The nanobody described here covers a surface of helices, loops and a neighboring stretch of strand on an AraC family transcriptional regulator from Aeromicrobium, where nonpolar side chains lie close to glutamates. All structures and changes in binding below are computational predictions, not experimental observations.

The target sequence is: MRQGTGEITVAGVRWNLHAGAMVWVPAGVVHDVALRAGADLLSLYANVDLRPADPSWSRARVLRTDRLLSALVEHLADDAPHPGRRHLCWTLYVDLMADATDLFDSMTLPTDPHARSVAEQILRAPGDPRGIEAWASGAGVSARTLMRAFVRDTGCTFGRWRTLARLNAGAALIVAGEPVHLVAEAVGYRTSSGFIASFRAEFGTTPERYRRRLR

The starting nanobody, which serves as the first lead, is: QVQLVESGGGLVQAGGSLRLSCAASGSISSIMIMGWYRQAPGKERELVAAITNGGTALYADSVKGRFTISRDNAKNTVYLQMNSLKPEDTAVYYCNFKDFYYSGGGLFLEEYWGKGTPVTVSS

In silico complex, binder last:
Amino acid sequence: MRQGTGEITVAGVRWNLHAGAMVWVPAGVVHDVALRAGADLLSLYANVDLRPADPSWSRARVLRTDRLLSALVEHLADDAPHPGRRHLCWTLYVDLMADATDLFDSMTLPTDPHARSVAEQILRAPGDPRGIEAWASGAGVSARTLMRAFVRDTGCTFGRWRTLARLNAGAALIVAGEPVHLVAEAVGYRTSSGFIASFRAEFGTTPERYRRRLR
Amino acid sequence: QVQLVESGGGLVQAGGSLRLSCAASGSISSIMIMGWYRQAPGKERELVAAITNGGTALYADSVKGRFTISRDNAKNTVYLQMNSLKPEDTAVYYCNFKDFYYSGGGLFLEEYWGKGTPVTVSS
């Protein structure tokens, strides 16, 4: 998306797009685009052999672009490059895409109704300090029942799942430009340093570097 | 489409109080963070206070103890009670709503800003 806003539907899922957003759509996936007046969208179609090998590219992804990626898309869309240059540009694009970050990571929600209700509440207020005992009590189940449901349905302990939810919300707020110390508190960390350490452990980079990569 | 409408600004004497409100108009299903920002002439926009959906509030150091943020989730409205106002609090105050939702393979962030309401604190 070069400018303006729009909406894309991929495999029945709707996404709001704005300038600086890029959507990866795997071959054979049904999609539909609705643009607001004055919006500008560039589309590229890639040979399946050029797709990055990581399995995450076999599904739709919404990514933040940068200046280099945007310039490559524009160059490739122009049809001006001869075939050799097009191949080199596409190879570089795919290589850069291998390091690309989703605009937002996904969370697996539990299928158990009680655990799902708890998970949804946590996603709406990730800074909530309640431990598993309090969440379980509020949902009318034992802590053991709630923990079992999280492990069975998400593959994560409750504690690990909540940490991921907090860090994903934190990443979104970092991308939105919020100060790191506000983000840390908003998602439930007592200190900025604790948040930064946990963020780095999960994303492999600091919140400040994460924001800069996505400028 | 969500529209944000601020009210409650105006002229007040130093030491006085004002209560700002910001109501969302249009269809909105959930809001994770509501906040107030301000911008004085020639300065950058700065955070004043923010409140999460769960009610946890954060304040800028310059307003801590004087300002109180609150929200009414049923009305999609955020309030800023401003007490013991000082001339340095003079600015245009903007409300901000941030909303997170999962859609298919990802989490979306939508952000909304109000048009701003001027606050002038005279000495």

Residues are numbered sequentially along each chain, not by an antibody scheme. Every mutation is made in the current lead, the best nanobody up to that point.

The first mutant changes Leu109 to Lys in CDR3, where the leucine rests against target Ala172. The mutation is expected to hurt. No reliable binding arrangement emerges, perhaps because a charged group is costly to bury beside this nonpolar part of the helix.

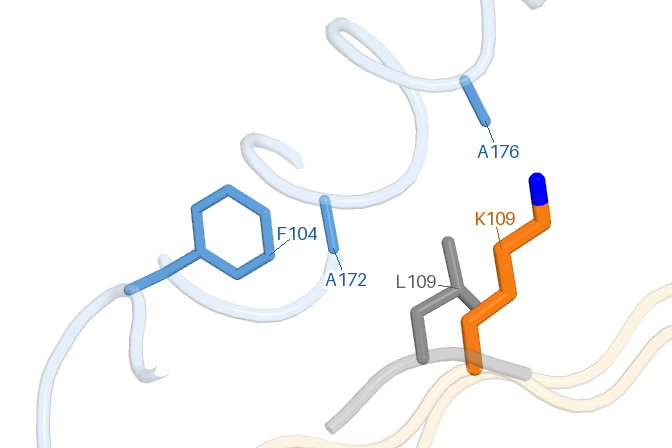
Leu109 (gray) to Lys (orange), with target Phe104, Ala172 and Ala176 (blue). The close-ups each come from a single predicted structure, whose polar contacts are dashed; the text goes by what most predictions agree on, which may be fewer bonds.

Glu110 to Asp shortens a CDR3 side chain that hydrogen-bonds to target Asn16. It is predicted to be harmless, and the lead stands. Aspartate only grazes Asn16, so the bond may be dispensable, or offset by new contacts from binder Ile33 and Tyr102.

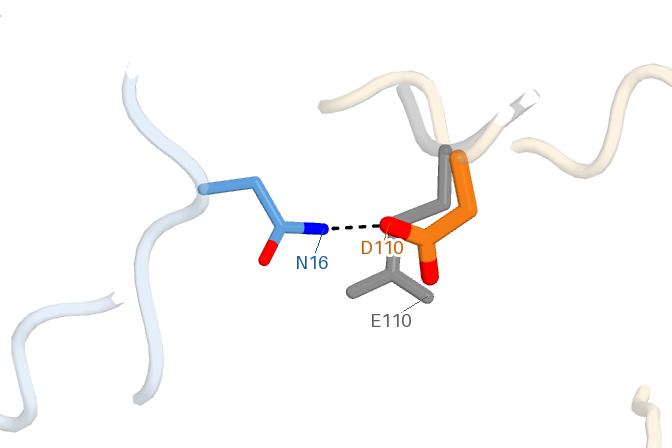
Glu110 to Asp, with target Asn16.

Gly54 to Ser adds a hydroxyl at a CDR2 position with no lasting target contact. The predicted effect is neutral. The nanobody shifts and the serine hydrogen-bonds to target Glu185, possibly just replacing bonds to water.

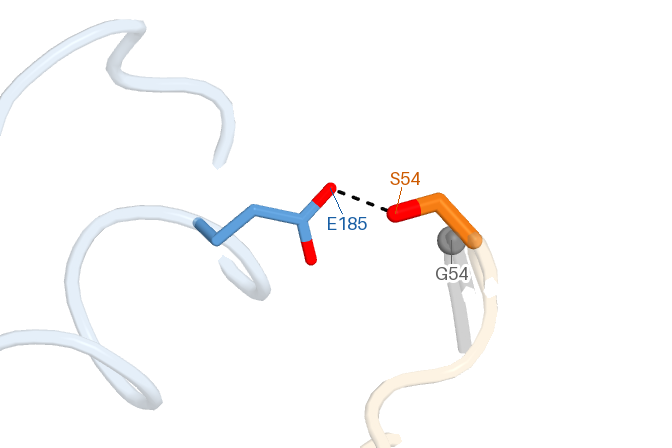
Gly54 to Ser, with target Glu185 and the old binder overlaid on the new pose.

Gly106 to Pro stiffens CDR3 where it brushes target Trp15 and Ser106. The calculation has no preference. Proline settles against Trp15, but contacts elsewhere are both gained and lost, and may cancel out.

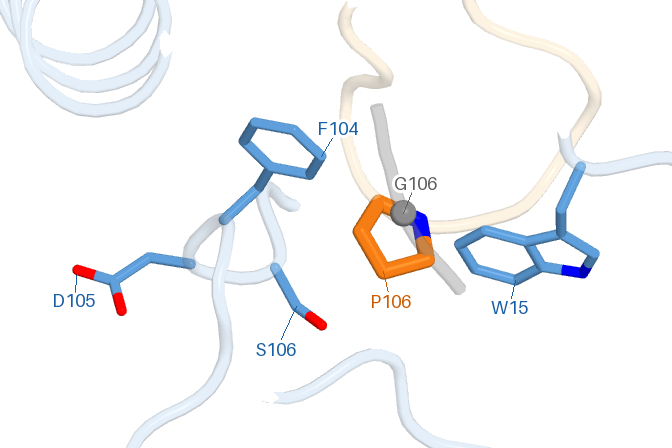
Gly106 to Pro, with target Trp15, Phe104, Asp105 and Ser106.

Leu109 to Ala trims the CDR3 side chain lying on target Ala172. This is expected neither to help nor to hurt. Alanine scarcely reaches target His18 and Ala172, while binder Ile33 and Thr56 gain contacts. The earlier lysine penalty therefore probably reflects what lysine introduces more than the loss of leucine.

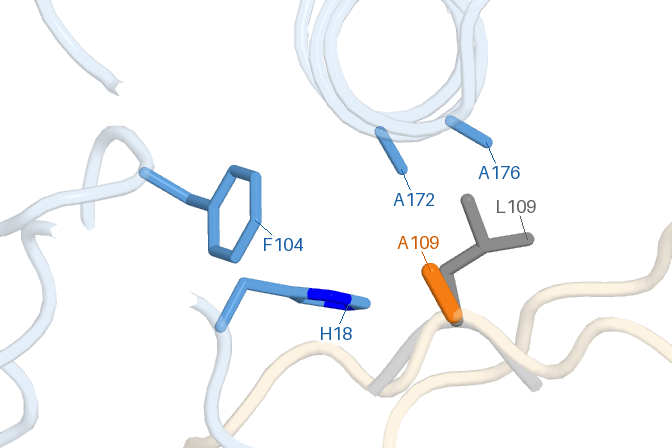
Leu109 to Ala, with target His18, Phe104, Ala172 and Ala176.

Thr52 to Trp enlarges a CDR2 residue that touches target Ala186. The predicted effect is negative. The mutant cannot be placed with confidence, and the indole may simply be too large for the space.

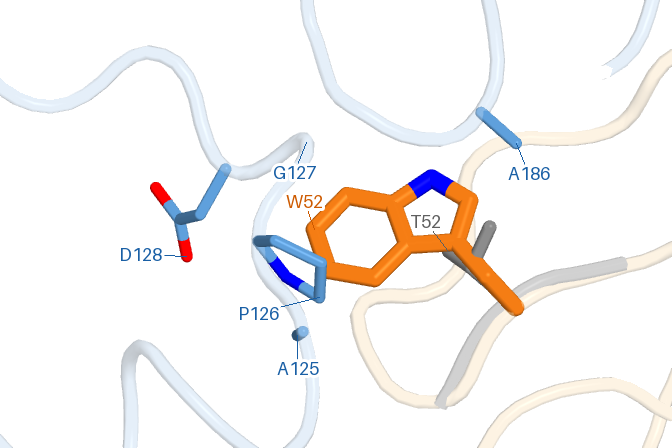
Thr52 to Trp, overlaid on the earlier pose, with target Pro126, Asp128 and Ala186.

Leu58 to Tyr, also in CDR2, replaces a side chain lying against target Leu182 and Glu185. The calculation favors this mutant, which becomes the current lead. Tyrosine keeps the Leu182 contact and reaches target Pro179 and His181, suggesting that a flat ring covers these cyclic side chains better than branched leucine can.

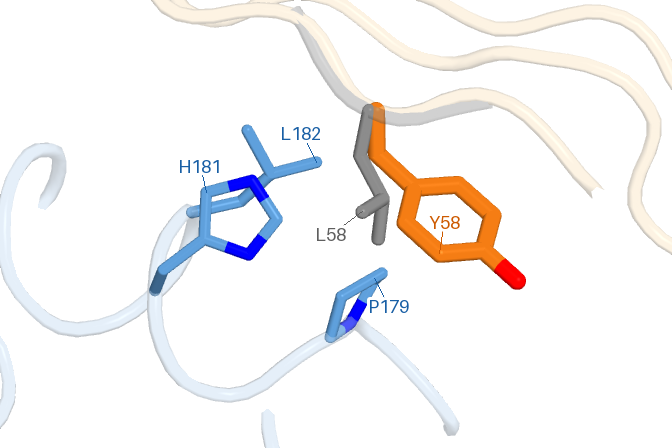
Leu58 to Tyr, with target Pro179, His181 and Leu182 and the old binder overlaid on the new pose.

Gly106 to Phe puts a ring at a CDR3 position that has no persistent contact in this lead. It is predicted to make little difference. Phenylalanine meets target Ser106 while binder Phe108 leaves target Asn16, apparently an even trade.

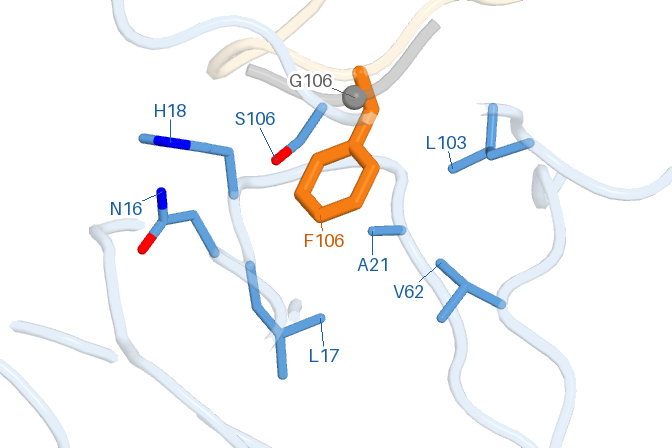
Gly106 to Phe, with target Asn16, Leu103 and Ser106 and the old binder overlaid on the new pose.

Tyr102 to Phe removes the hydroxyl from a CDR3 residue that lies against target Met107 and Leu123 and hydrogen-bonds to the backbone of target Ala165. The mutation is predicted to be harmless but is not retained. The ring now contacts target Leu109 and Leu123, so nonpolar packing seems sufficient in this setting.

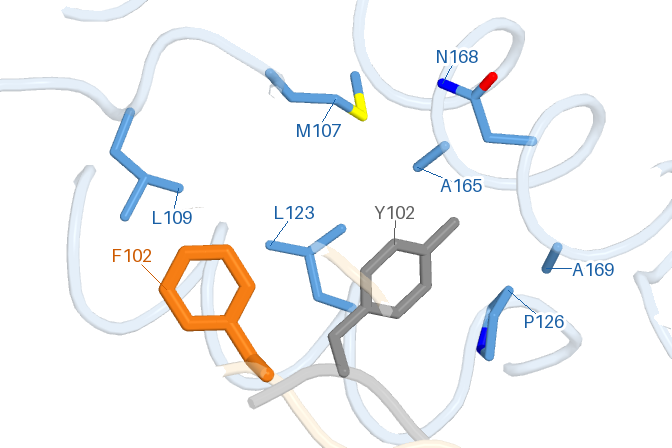
Tyr102 to Phe, with target Met107, Leu109, Leu123 and Ala165.

Tyr58 to Arg exchanges the CDR2 ring covering target Pro179, His181 and Leu182 for a flexible cation. It is strongly disfavored by the calculation. No dependable pose is found, but a patch that accepts leucine and prefers tyrosine probably needs nonpolar surface, despite the glutamates nearby.

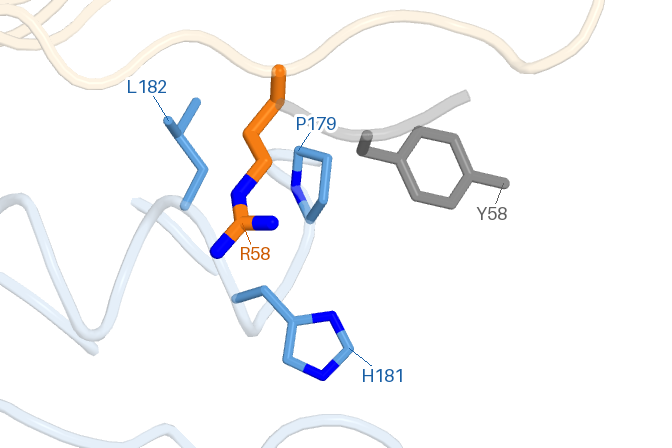
Tyr58 to Arg, with target Pro179, His181 and Leu182.

Gly105 to Tyr alters a CDR3 residue whose backbone hydrogen-bonds to that of target Met107. The predicted effect is negligible. Tyrosine instead leans on target Val13 and Trp15, and this packing may compensate for the bond.

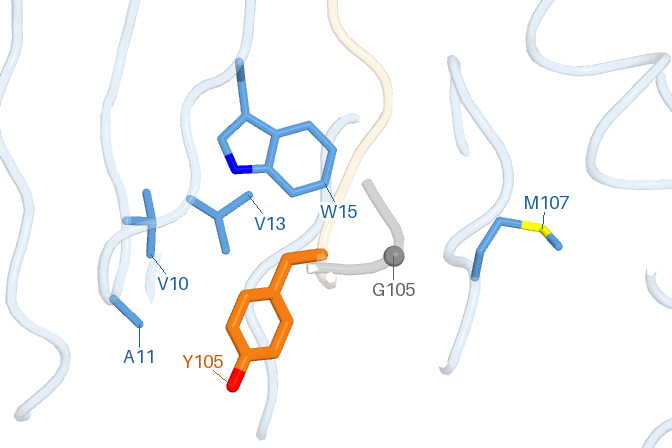
Gly105 to Tyr, with target Val13, Trp15 and Met107.

Ile51 to Val shortens a CDR2 residue in marginal contact with target Leu182. Binding is expected to stay much the same. Although the pose shifts, valine has no stable target partner, consistent with a peripheral position.

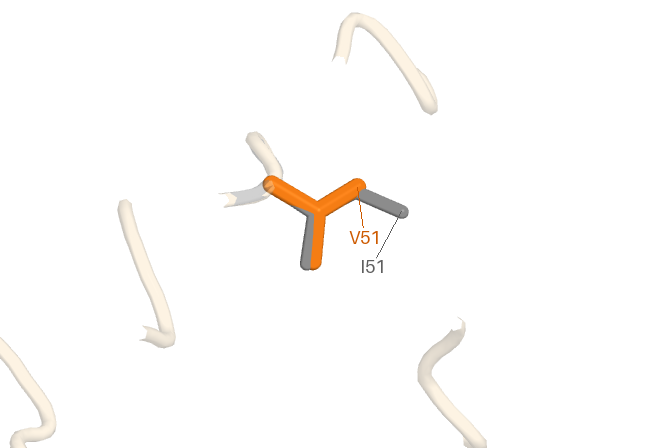
Ile51 to Val, with the old binder overlaid on the new pose and no target residue near enough to draw.

Phe100 to Leu replaces a CDR3 ring that contacts target Pro126, Ala169 and Leu173. The mutation is predicted to be helpful and joins Tyr58 in the current lead. Leucine retains Ala169 and Leu173, and binder Met32 now also reaches Leu173. A smaller nonpolar side chain may let its neighbors fit more closely around this helix.

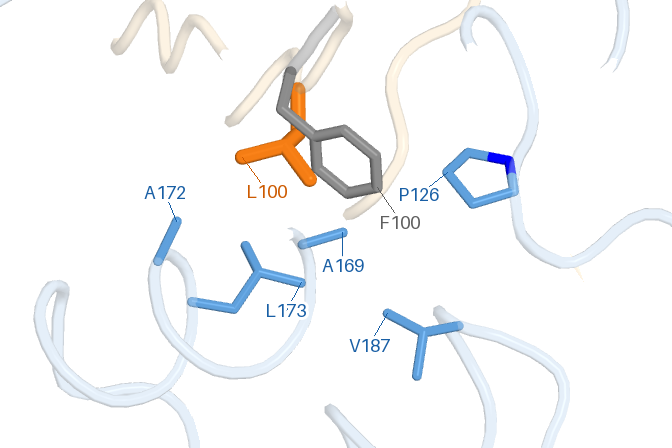
Phe100 to Leu, with target Pro126, Ala169 and Leu173.

Met32 to Trp changes a CDR1 residue resting on target Leu173 and Ala186. The predicted effect is strongly positive, making this mutant the current lead. Tryptophan itself makes no steady contact with the target. Instead the nanobody shifts: its Ser30 hydrogen-bonds to the backbone of target Arg124, its Ile31 and Tyr102 meet target Pro126, and its Phe108 leaves target Asn16. The benefit seems indirect, perhaps arising from a reshaped CDR1.

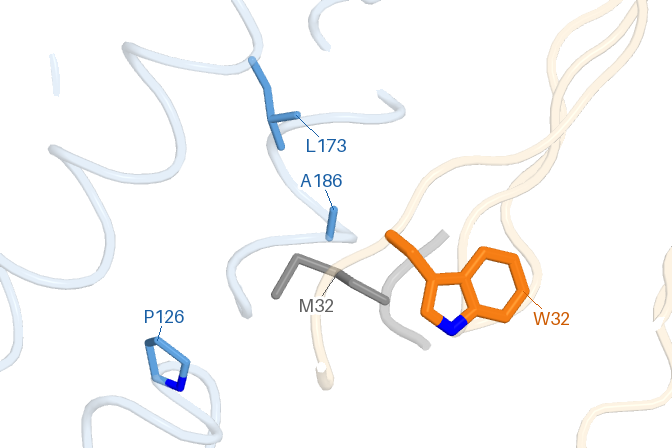
Met32 to Trp, with target Pro126, Leu173 and Ala186.

Tyr102 to Phe is next made in this lead, where the tyrosine contacts target Met107, Leu123, Pro126 and Ala165 and hydrogen-bonds to the Ala165 backbone. It is expected to hurt greatly. Phenylalanine keeps only Met107 and Leu123. Because the same bond is dispensable in the earlier lead, its loss alone is an incomplete explanation; in the shifted pose, the hydroxyl may also hold the ring against Pro126 and Ala165.

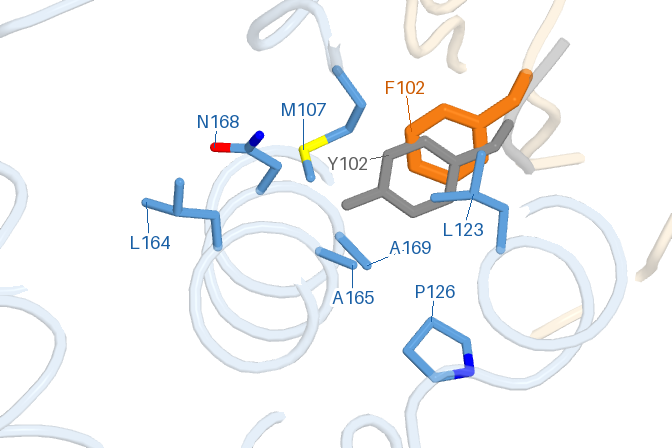
Tyr102 to Phe, with target Met107, Leu123, Pro126 and Ala165.

Ser103 to Asn lengthens a CDR3 residue that just reaches target Arg64. The calculation neither favors nor disfavors it. Asparagine finds no lasting partner, suggesting that this side chain contributes little here.

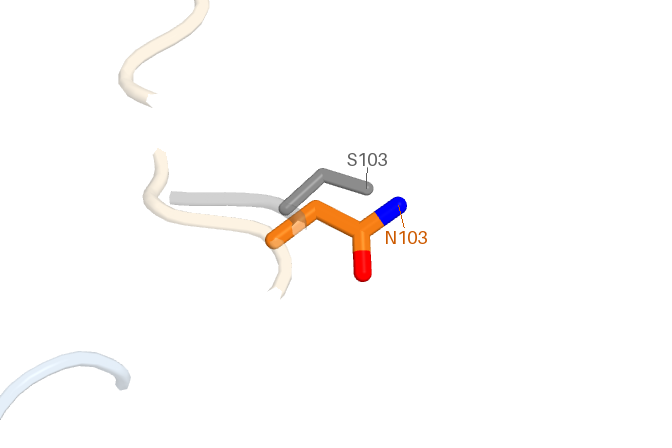
Ser103 to Asn, with the old binder overlaid on the new pose and no target residue near enough to draw.

Leu107 to Asn puts an amide in place of a CDR3 side chain packed against target Phe104, Asn168 and Ala169; the leucine also forms backbone hydrogen bonds with target Phe104 and Asp105. The mutation is predicted to be harmful. Only the Ala169 contact survives, and binder Tyr102 loses its hydrogen bond and some packing, although binder Phe108 and Leu109 gain contacts. Leucine probably anchors the loop in a way that polar asparagine, though similar in size, cannot.

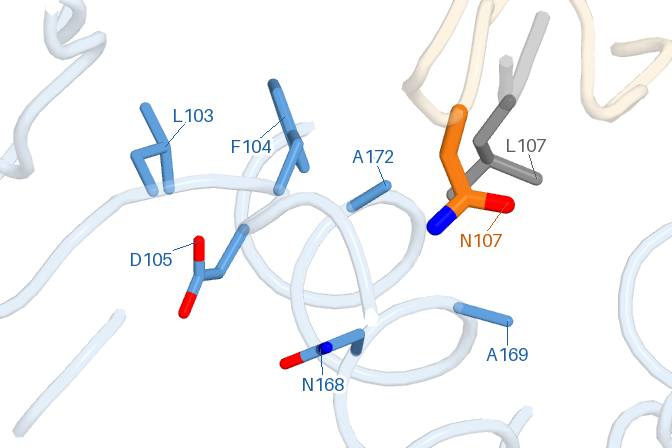
Leu107 to Asn, with target Phe104, Asp105, Asn168 and Ala169.

The best design overall combines Leu58 to Tyr, Phe100 to Leu and Met32 to Trp. It is strongly favored over the starting nanobody by the calculation, and its interface is predicted with confidence.

Its sequence is: QVQLVESGGGLVQAGGSLRLSCAASGSISSIWIMGWYRQAPGKERELVAAITNGGTAYYADSVKGRFTISRDNAKNTVYLQMNSLKPEDTAVYYCNFKDLYYSGGGLFLEEYWGKGTPVTVSS

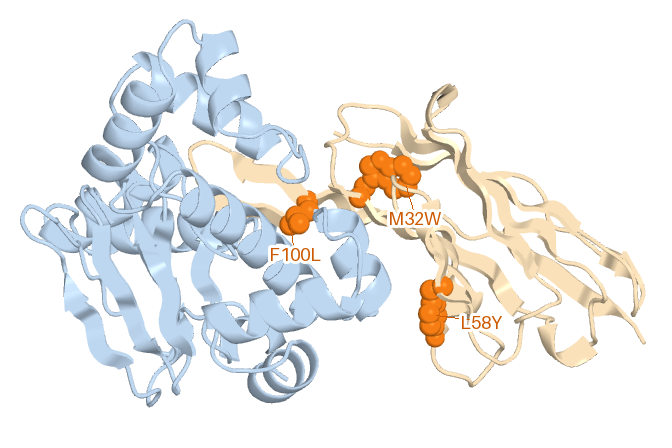
The final complex, with the target pale blue, the binder pale orange and the mutated side chains as orange spheres.

Against this target, the predictions favor well-fitted nonpolar contacts supported by hydrogen bonds to the target backbone. In the binder, that means tyrosine at position 58 over target Pro179, His181 and Leu182, leucine at 100 against target Ala169 and Leu173, and leucine at 107 beside target Phe104. Tryptophan is favored at 32, apparently for its influence on the pose, and in its presence position 102 needs tyrosine with its hydroxyl. Binder Lys98 also forms a salt bridge with target Glu178, although no mutant tests its importance. The predictions argue against arginine at binder position 58, lysine at 109, asparagine at 107 and a bulky tryptophan at 52, and they find little gain from added contacts at 54, 105 or 106. They also caution that a mutation tolerated in one pose can become costly in another.